The target is a Flavobacterium sp. protein described as a sensor of an ECF-type sigma factor, and the sequence used here may be just one of its domains. The binding site is mostly helical and rich in lysine and arginine, with hydrophobic and aromatic side chains among them.

Target sequence: MEKIKAMKVAFITNELALTPDESAKFWPLYNDFETKQKTLRREMASSYKNRRQSGPMENLSEKDAAVALAKMEENEEQMHQLRRKFVADLRNVLPPAKILKLKKAEEDFNKKLLQQYREKARRR

Starting design, a 68-residue minibinder: SKNSDLAAALRAAVDRAENGGDDYDDVVDAVKKSGDPELLEIVKYWADQDADALDFIKDLIKDLENAQ

Modelled complex:
Amino acid sequence: MEKIKAMKVAFITNELALTPDESAKFWPLYNDFETKQKTLRREMASSYKNRRQSGPMENLSEKDAAVALAKMEENEEQMHQLRRKFVADLRNVLPPAKILKLKKAEEDFNKKLLQQYREKARRR
Amino acid sequence: SKNSDLAAALRAAVDRAENGGDDYDDVVDAVKKSGDPELLEIVKYWADQDADALDFIKDLIKDLENAQ
């Protein structure tokens, strides 16, 4: 896991052409965002499991359904606000053109992992 | 084949993850049982990533199915 995370840092730093100053400011923001995002998703998943363990969905009263729906909407709003804050923080650090490249760079890194595995598997 | 057996186990694990929540433990366990430490590290990394993990696992499944 730590080797792959180091590879990700190197790959994204190169793909976004981060200067040393940009990299020093970007990575703490990126890592903090990822940690908070994971925490919120785990809370959302845990909430879903607890409701299912309370009984079949078809036995849910309209009042309980409204509470569950409101909780779902609250969680989605929290995730939206977290992403907005992340982009806002990045605008203080990176030019917009580099921010736009981040999503594709993340996707390209994951494709590279699979590609490297394919190459090693063929040689076995 | 080992690739075919692993692909089938991963498809079952992905189906359970999509239908019962996102903990991915079954996906990691399937790769662990296959005995490939490098693949296990990659799949653990994807499982730890929040967005799009299932998409990359599905791409792996297709690769395993096509390698036969």
């Amino acid at each position: 896991m730590e080797k792959i995370k180091a590879m990700k840092v190197a790959f994204i730093t190169n793909e976004l052409a981060l200067t040393p100053d940009e990299s020093a400011k970007f990575w703490p923001l990126y890592n903090d965002f990822e940690t908070k995002q994971k925490t919120l998703r785990r809370e959302m998943a845990s909430s879903y499991k607890n409701r299912r363990q309370s009984g079949p969905m078809e036995n849910l009263s309209e009042k309980d359904a409204a509470v569950a729906l409101a909780k779902m909407e609250e969680n989605e709003e929290q995730m939206h606000q977290l992403r907005r804050k992340f982009v806002a923080d990045l605008r203080n650090v990176l030019p917009p053109a580099k921010i736009l490249k981040l999503k594709k760079a993340e996707e390209d890194f994951n494709k590279k992992l699979l590609q490297q595995y394919r190459e090693k598997a063929r040689r076995r | 084949s080992k690739n075919s057996d692993l692909a089938a186990a991963l498809r079952a694990a992905v189906d359970r993850a999509e239908n019962g929540g996102d903990d991915y433990d079954d996906v990691v366990d399937a790769v662990k049982k296959s005995g490939d430490p490098e693949l296990l590290e990659i799949v653990k990394y994807w499982a730890d990533q929040d967005a799009d993990a299932l998409d990359f696992i599905k791409d792996l499944i297709k690769d395993l199915e096509n390698a036969q």

All structures and binding effects here are computed, and none comes from experiment. Each trial edits the binder and is compared with the working design, the best version so far.

## Trial 1

Problem: How does Q49R+D52E, at the end of helix 3 and in the following loop, affect binding?

Solution: Predicted binding is reduced. Binder Q49 hydrogen-bonds to target K8, whereas R49 puts a positive charge beside that lysine. R49 makes a backbone hydrogen bond to target R41, and E52 gains a salt bridge to target R42, but the pose shifts and binder D63 loses target R118. Repulsion may contribute, though neither edit is tested alone. The pair is discarded.

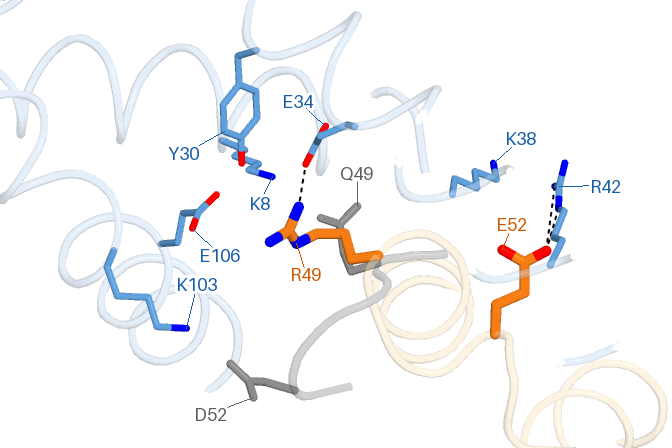
Q49R+D52E is shown near target K8, K38 and R42, with old side chains gray, new ones orange and target residues blue. These views use one predicted model apiece and draw its polar contacts as dashes; the text counts only contacts that most of the models share.

## Trial 2

Problem: What follows from L39F+D63W, which puts aromatic rings into helices 3 and 4?

Solution: The pair is expected to hurt. Binder L39 rests against target Y117, and D63 forms a salt bridge with target R118. Tryptophan cannot keep that charge pairing, and either ring might crowd its surroundings. The variant cannot be placed reliably, so the cause stays uncertain and neither edit is kept.

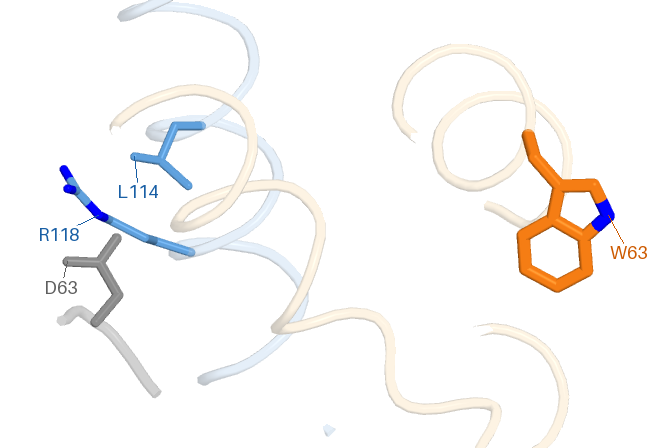
D63W is overlaid on the earlier design's pose beside target L114 and R118.

## Trial 3

Problem: How does L39M+F56A, in helices 3 and 4, compare?

Solution: Predicted binding is essentially unchanged. Binder M39 meets target Y117 as leucine does, and A56 still touches target N110 without the ring. This suggests that neither contact needs its original side chain. The working design stays as it is.

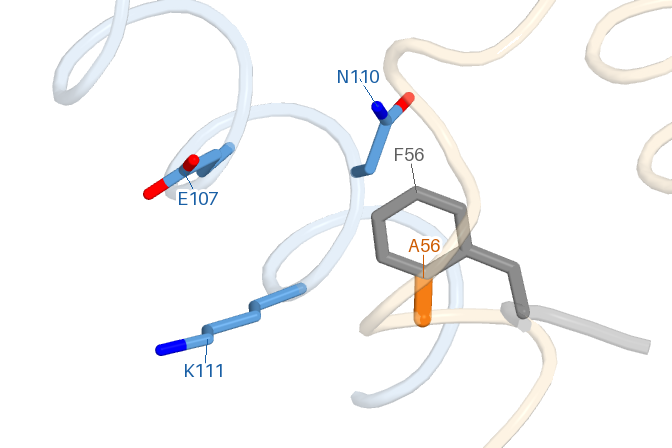
F56A is shown with target E107, N110 and K111.

## Trial 4

Problem: What does W46V do in helix 3?

Solution: Predicted affinity holds about level. Binder W46 hydrogen-bonds to target N110 and lies against L114, while valine makes no lasting contact. Binder F56 now reaches target L114, which may compensate. W46 is retained.

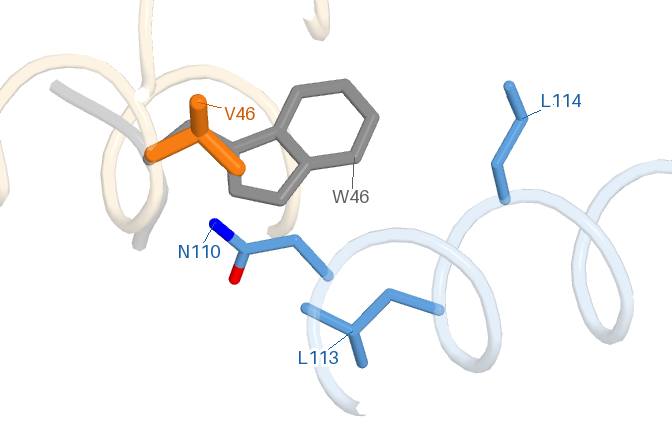
W46V is shown with target N110, L113 and L114.

## Trial 5

Problem: How does the design respond to Q49F at the end of helix 3?

Solution: Predicted binding is improved. The glutamine's hydrogen bond to target K8 gives way to a ring lying against target M1, E34 and K38. Even charged side chains have nonpolar stems, which probably suit phenylalanine. Binder Y45 also settles against target K8, and binder E38 gains a salt bridge to target R124. Q49F joins the working design.

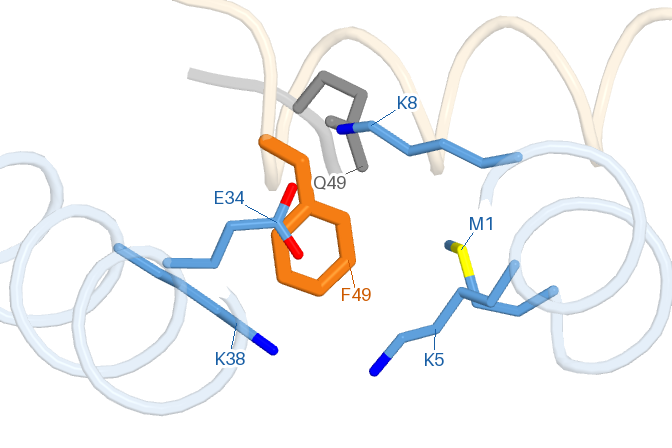
Q49F is shown among target M1, K5, K8, E34 and K38.

## Trial 6

Problem: What is the effect of A53P, near the start of helix 4?

Solution: Predicted affinity falls sharply. Binder A53 has no persistent contact with the target, and the proline variant yields no dependable pose, so contacts cannot explain the drop. Proline restricts the backbone and might disturb the preceding loop in this particular sequence. The edit is dropped.

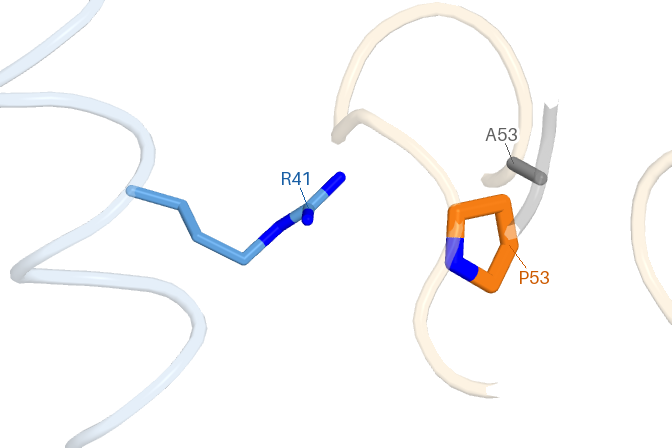
A53P is overlaid on the earlier design's pose near target R41.

## Trial 7

Problem: What happens with L39A+D50A, in helix 3 and the loop after it?

Solution: The pair comes out far ahead in the prediction. Binder A39 still touches target Y117. Position 50 trades the aspartate's hydrogen bond to target N110 for a backbone hydrogen bond to target R41. Binder E41 gains packing on target M1 and I4, and binder W46 on target N110, although binder D52 loses its salt bridge to target K103.

The smaller side chains may let helix 3 seat more closely, but the credit cannot be divided between them. Both are carried forward alongside Q49F.

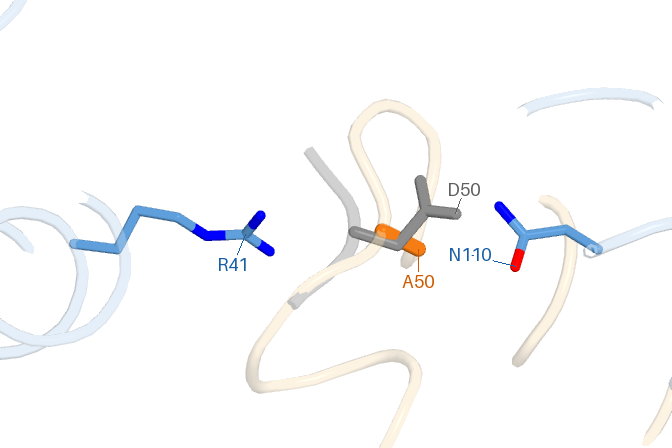
D50A is shown with target R41 and N110.

## Trial 8

Problem: How does F49L, an aromatic-to-aliphatic swap in helix 3, fare?

Solution: Predicted binding is greatly reduced. In the working design, binder F49 lies against target K5, E34 and K38, and with leucine no trustworthy pose emerges. Hydrophobicity alone appears insufficient, and the broad, flat ring may be what fits these long side chains. F49 stays.

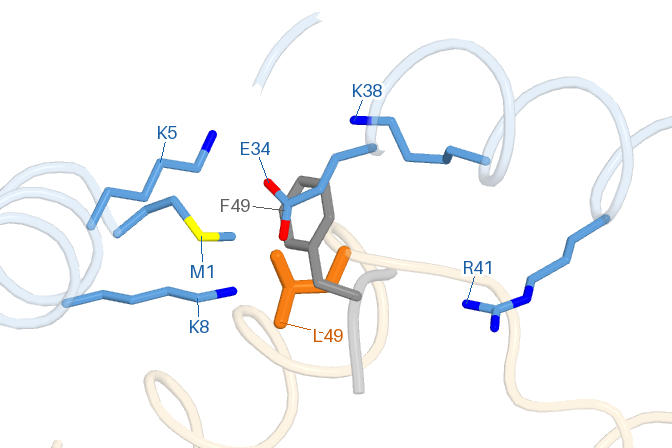
F49L is shown with target M1, K5, K8, E34, K38 and R41.

## Trial 9

Problem: What does E38D+D63V, in helices 3 and 4, do to the prediction?

Solution: Predicted affinity falls. Binder E38 pairs with target K120 and R124, while the shorter aspartate keeps only the K120 salt bridge. V63 packs against target L114, Y117 and R118 but gives up the aspartate's salt bridge to R118. The added packing seems not to repay the lost charge pairs, and both edits are set aside.

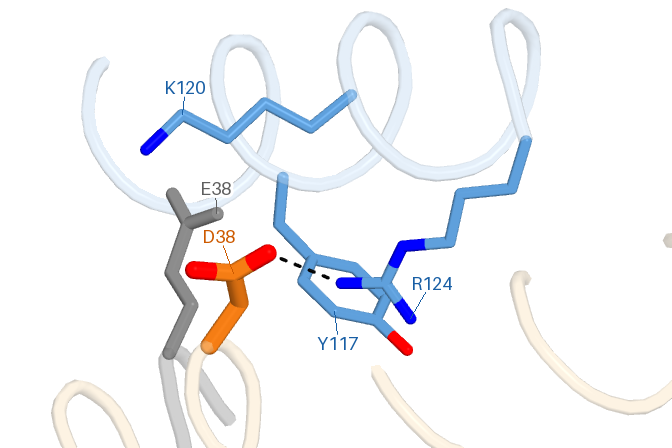
E38D is shown with target Y117, K120 and R124.

## Trial 10

Problem: How does E38D+A47I, with both edits in helix 3, compare?

Solution: Predicted binding is about the same. Here binder D38 keeps the salt bridges to both target K120 and R124, and I47 preserves alanine's backbone hydrogen bond to target R41. Aspartate can thus serve at position 38, which points toward D63V in trial 9 without proving it responsible. Neither edit is adopted.

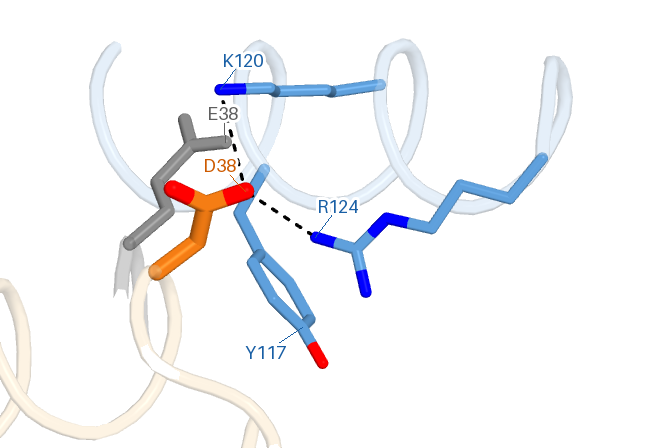
E38D is shown beside target Y117, K120 and R124.

## Trial 11

Problem: What does A47I do by itself in helix 3?

Solution: It comes out level in the prediction. Binder position 47 bonds to target R41 through its backbone, which alanine and isoleucine do equally well, and the larger side chain adds no contact. A47 remains.

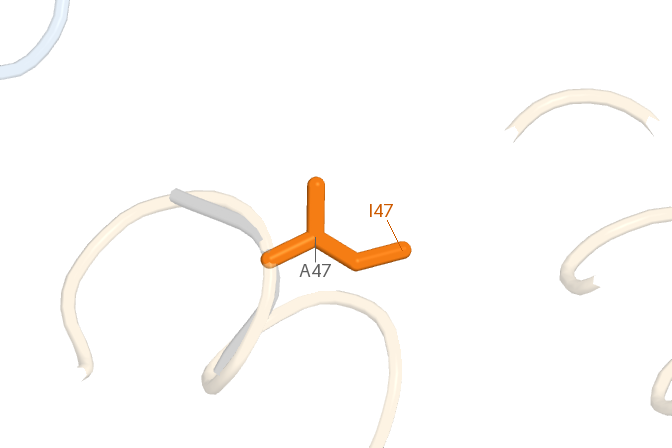
A47I is shown with no target residue close enough to be drawn.

## Trial 12

Problem: What comes of A51D in the loop between helices 3 and 4?

Solution: Predicted binding is effectively unchanged. Binder A51 only grazes target R41, whereas aspartate forms salt bridges with target R41, R83 and K103. It also approaches the like charge of target E106, and the backbone bonds to R41 move from binder positions 47 and 50 to 48 and 49. Repulsion and the cost of shedding water may offset the new pairs. The edit is not kept.

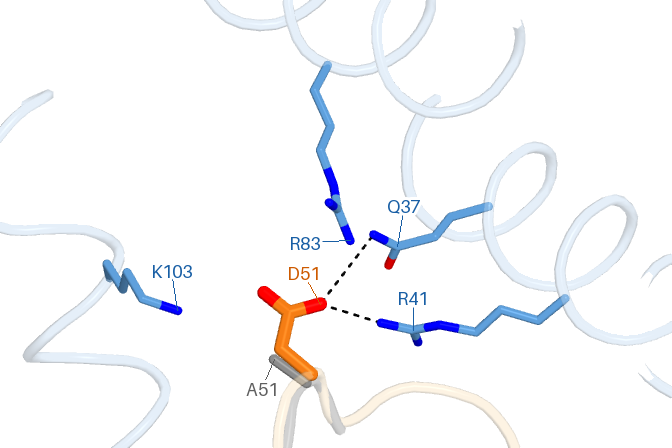
A51D is shown with target Q37, R41, R83 and K103.

## Trial 13

Problem: What is the result of L60A in helix 4?

Solution: It is expected to hurt badly. Alanine still touches target Y117, as leucine does, and binder L64 gains contact there, but binder D36 and E38 both lose their hold on that tyrosine. Leucine's bulk probably supports the whole cluster, and perhaps the binder's own core. L60 is retained.

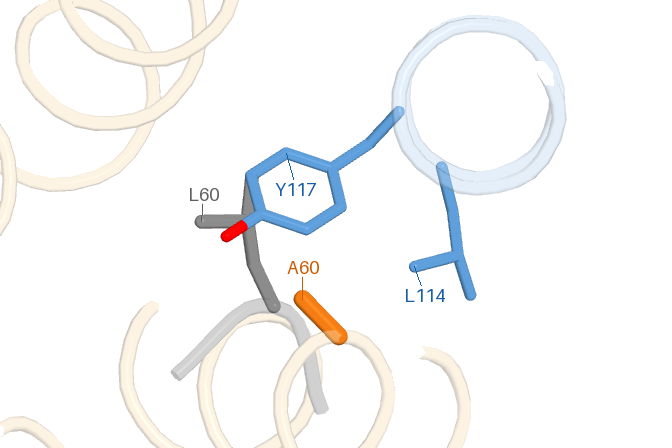
L60A is shown with target L114 and Y117.

## Trial 14

Problem: How does Y45S in helix 3 affect the design?

Solution: Predicted affinity drops steeply. Binder Y45 nestles among target M1, I4, K8, F109 and L113 and hydrogen-bonds to K8. Serine keeps a hydroxyl but lacks the ring and its reach, and the variant has no reliable pose. An unfilled hydrophobic patch is the likely reason. Y45 stays.

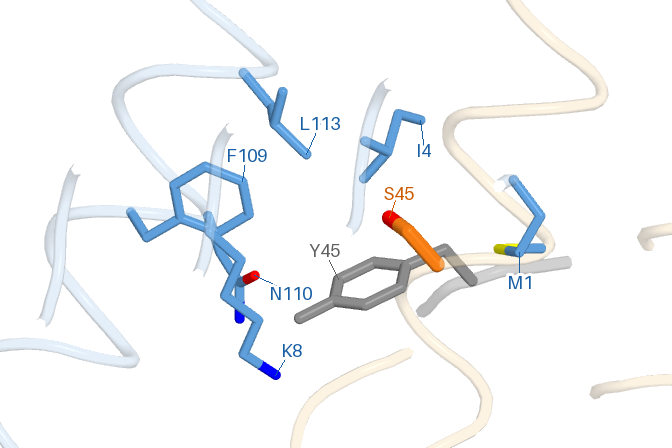
Y45S is shown among target M1, I4, K8, F109, N110 and L113.

## Trial 15

Problem: What happens when A47I+A53P alters helices 3 and 4 together?

Solution: Predicted binding is roughly unchanged. Binder I47 keeps the backbone bond to target R41, and P53, like alanine, only brushes that arginine. The contacts do not explain the contrast with trial 6. This variant also carries L39A, D50A and A47I, so tolerance of proline seems to depend on context. The pair is not adopted.

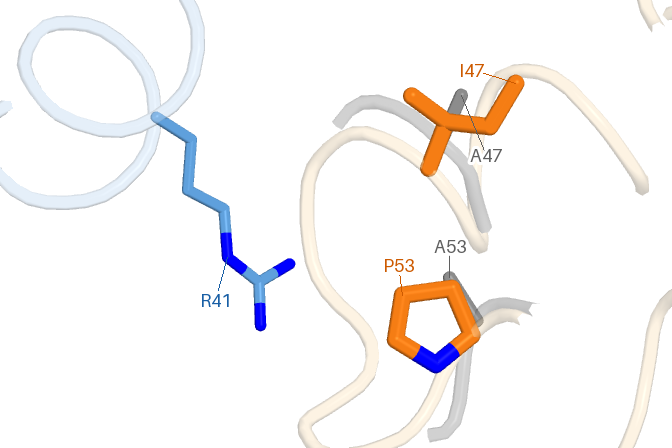
A47I+A53P is shown near target R41.

## Trial 16

Problem: How does D36I+L60N, in the loop before helix 3 and in helix 4, fare?

Solution: It comes out far behind in the prediction. Binder D36 hydrogen-bonds to target Y117 and pairs with R124, neither of which an isoleucine side chain can do. Asparagine makes position 60 polar where leucine packs against target Y117. No credible pose results, and either edit could be responsible, though trial 13 shows that position 60 is sensitive. Both are rejected.

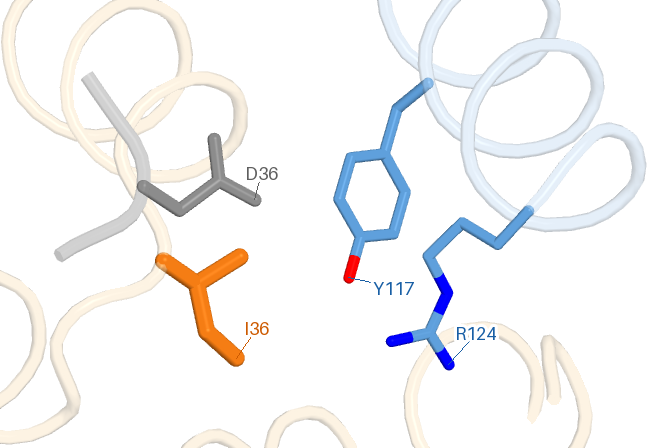
D36I is shown with target Y117 and R124.

## Trial 17

Problem: What does N19H do in helix 1?

Solution: Predicted affinity hardly moves. Asparagine and histidine both make a backbone hydrogen bond to target Y48, so the side chain appears to matter little. N19 is kept.

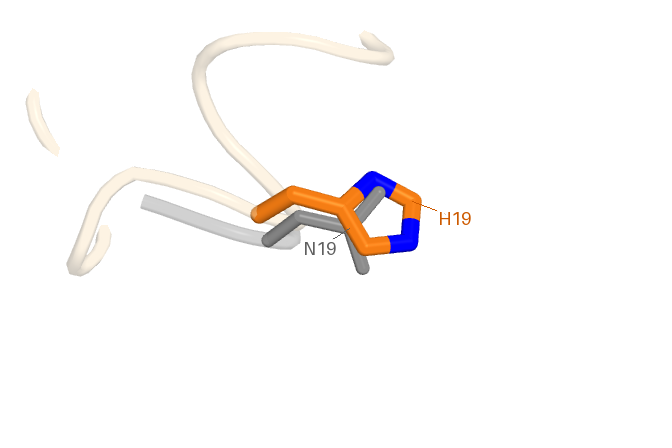
N19H is shown with no target residue near enough to be drawn.

## The resulting design

The best design overall carries L39A+Q49F+D50A. It comes out far ahead of the start in the prediction, with a confidently modelled interface.

Final sequence: SKNSDLAAALRAAVDRAENGGDDYDDVVDAVKKSGDPEALEIVKYWADFAADALDFIKDLIKDLENAQ

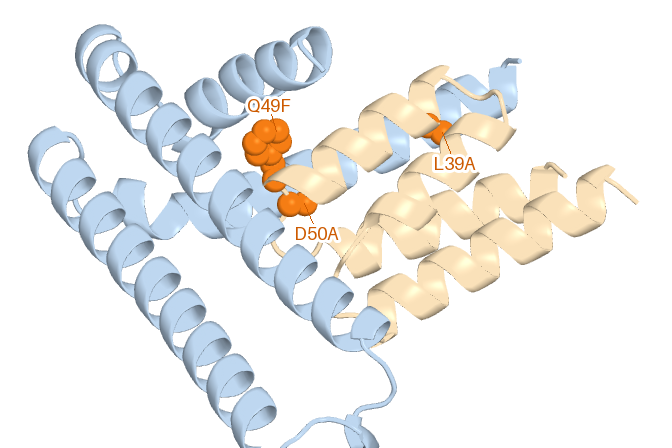
The final complex is shown with the target pale blue, the binder pale orange and side chains that differ from the start as orange spheres.

## What this target wants

The predictions favor aromatic side chains at binder positions 45 and 49: tyrosine against target M1, I4, K8, F109 and L113, and phenylalanine against target K5, E34 and K38. They also favor a substantial hydrophobic residue, here leucine, at binder position 60 beside target Y117. Alanines at binder positions 39 and 50 are favored as a pair.

Around this packing, the models support acidic residues facing the target's positive charges: binder D36 toward R124, E38 or D38 toward K120 and R124, and D63 toward R118. That evidence is less direct, since these positions change only in paired edits. Extra salt bridges bring no assured gain, as A51D shows. Binder positions 19, 46, 47 and 56 tolerate the substitutions tried.

The predictions argue against shrinking binder Y45 or L60 and against replacing F49 with leucine. They also suggest caution with a positive charge near target K8, with removing the acids at binder positions 36 and 63, and with proline at binder position 53, whose effect varies with the surrounding sequence.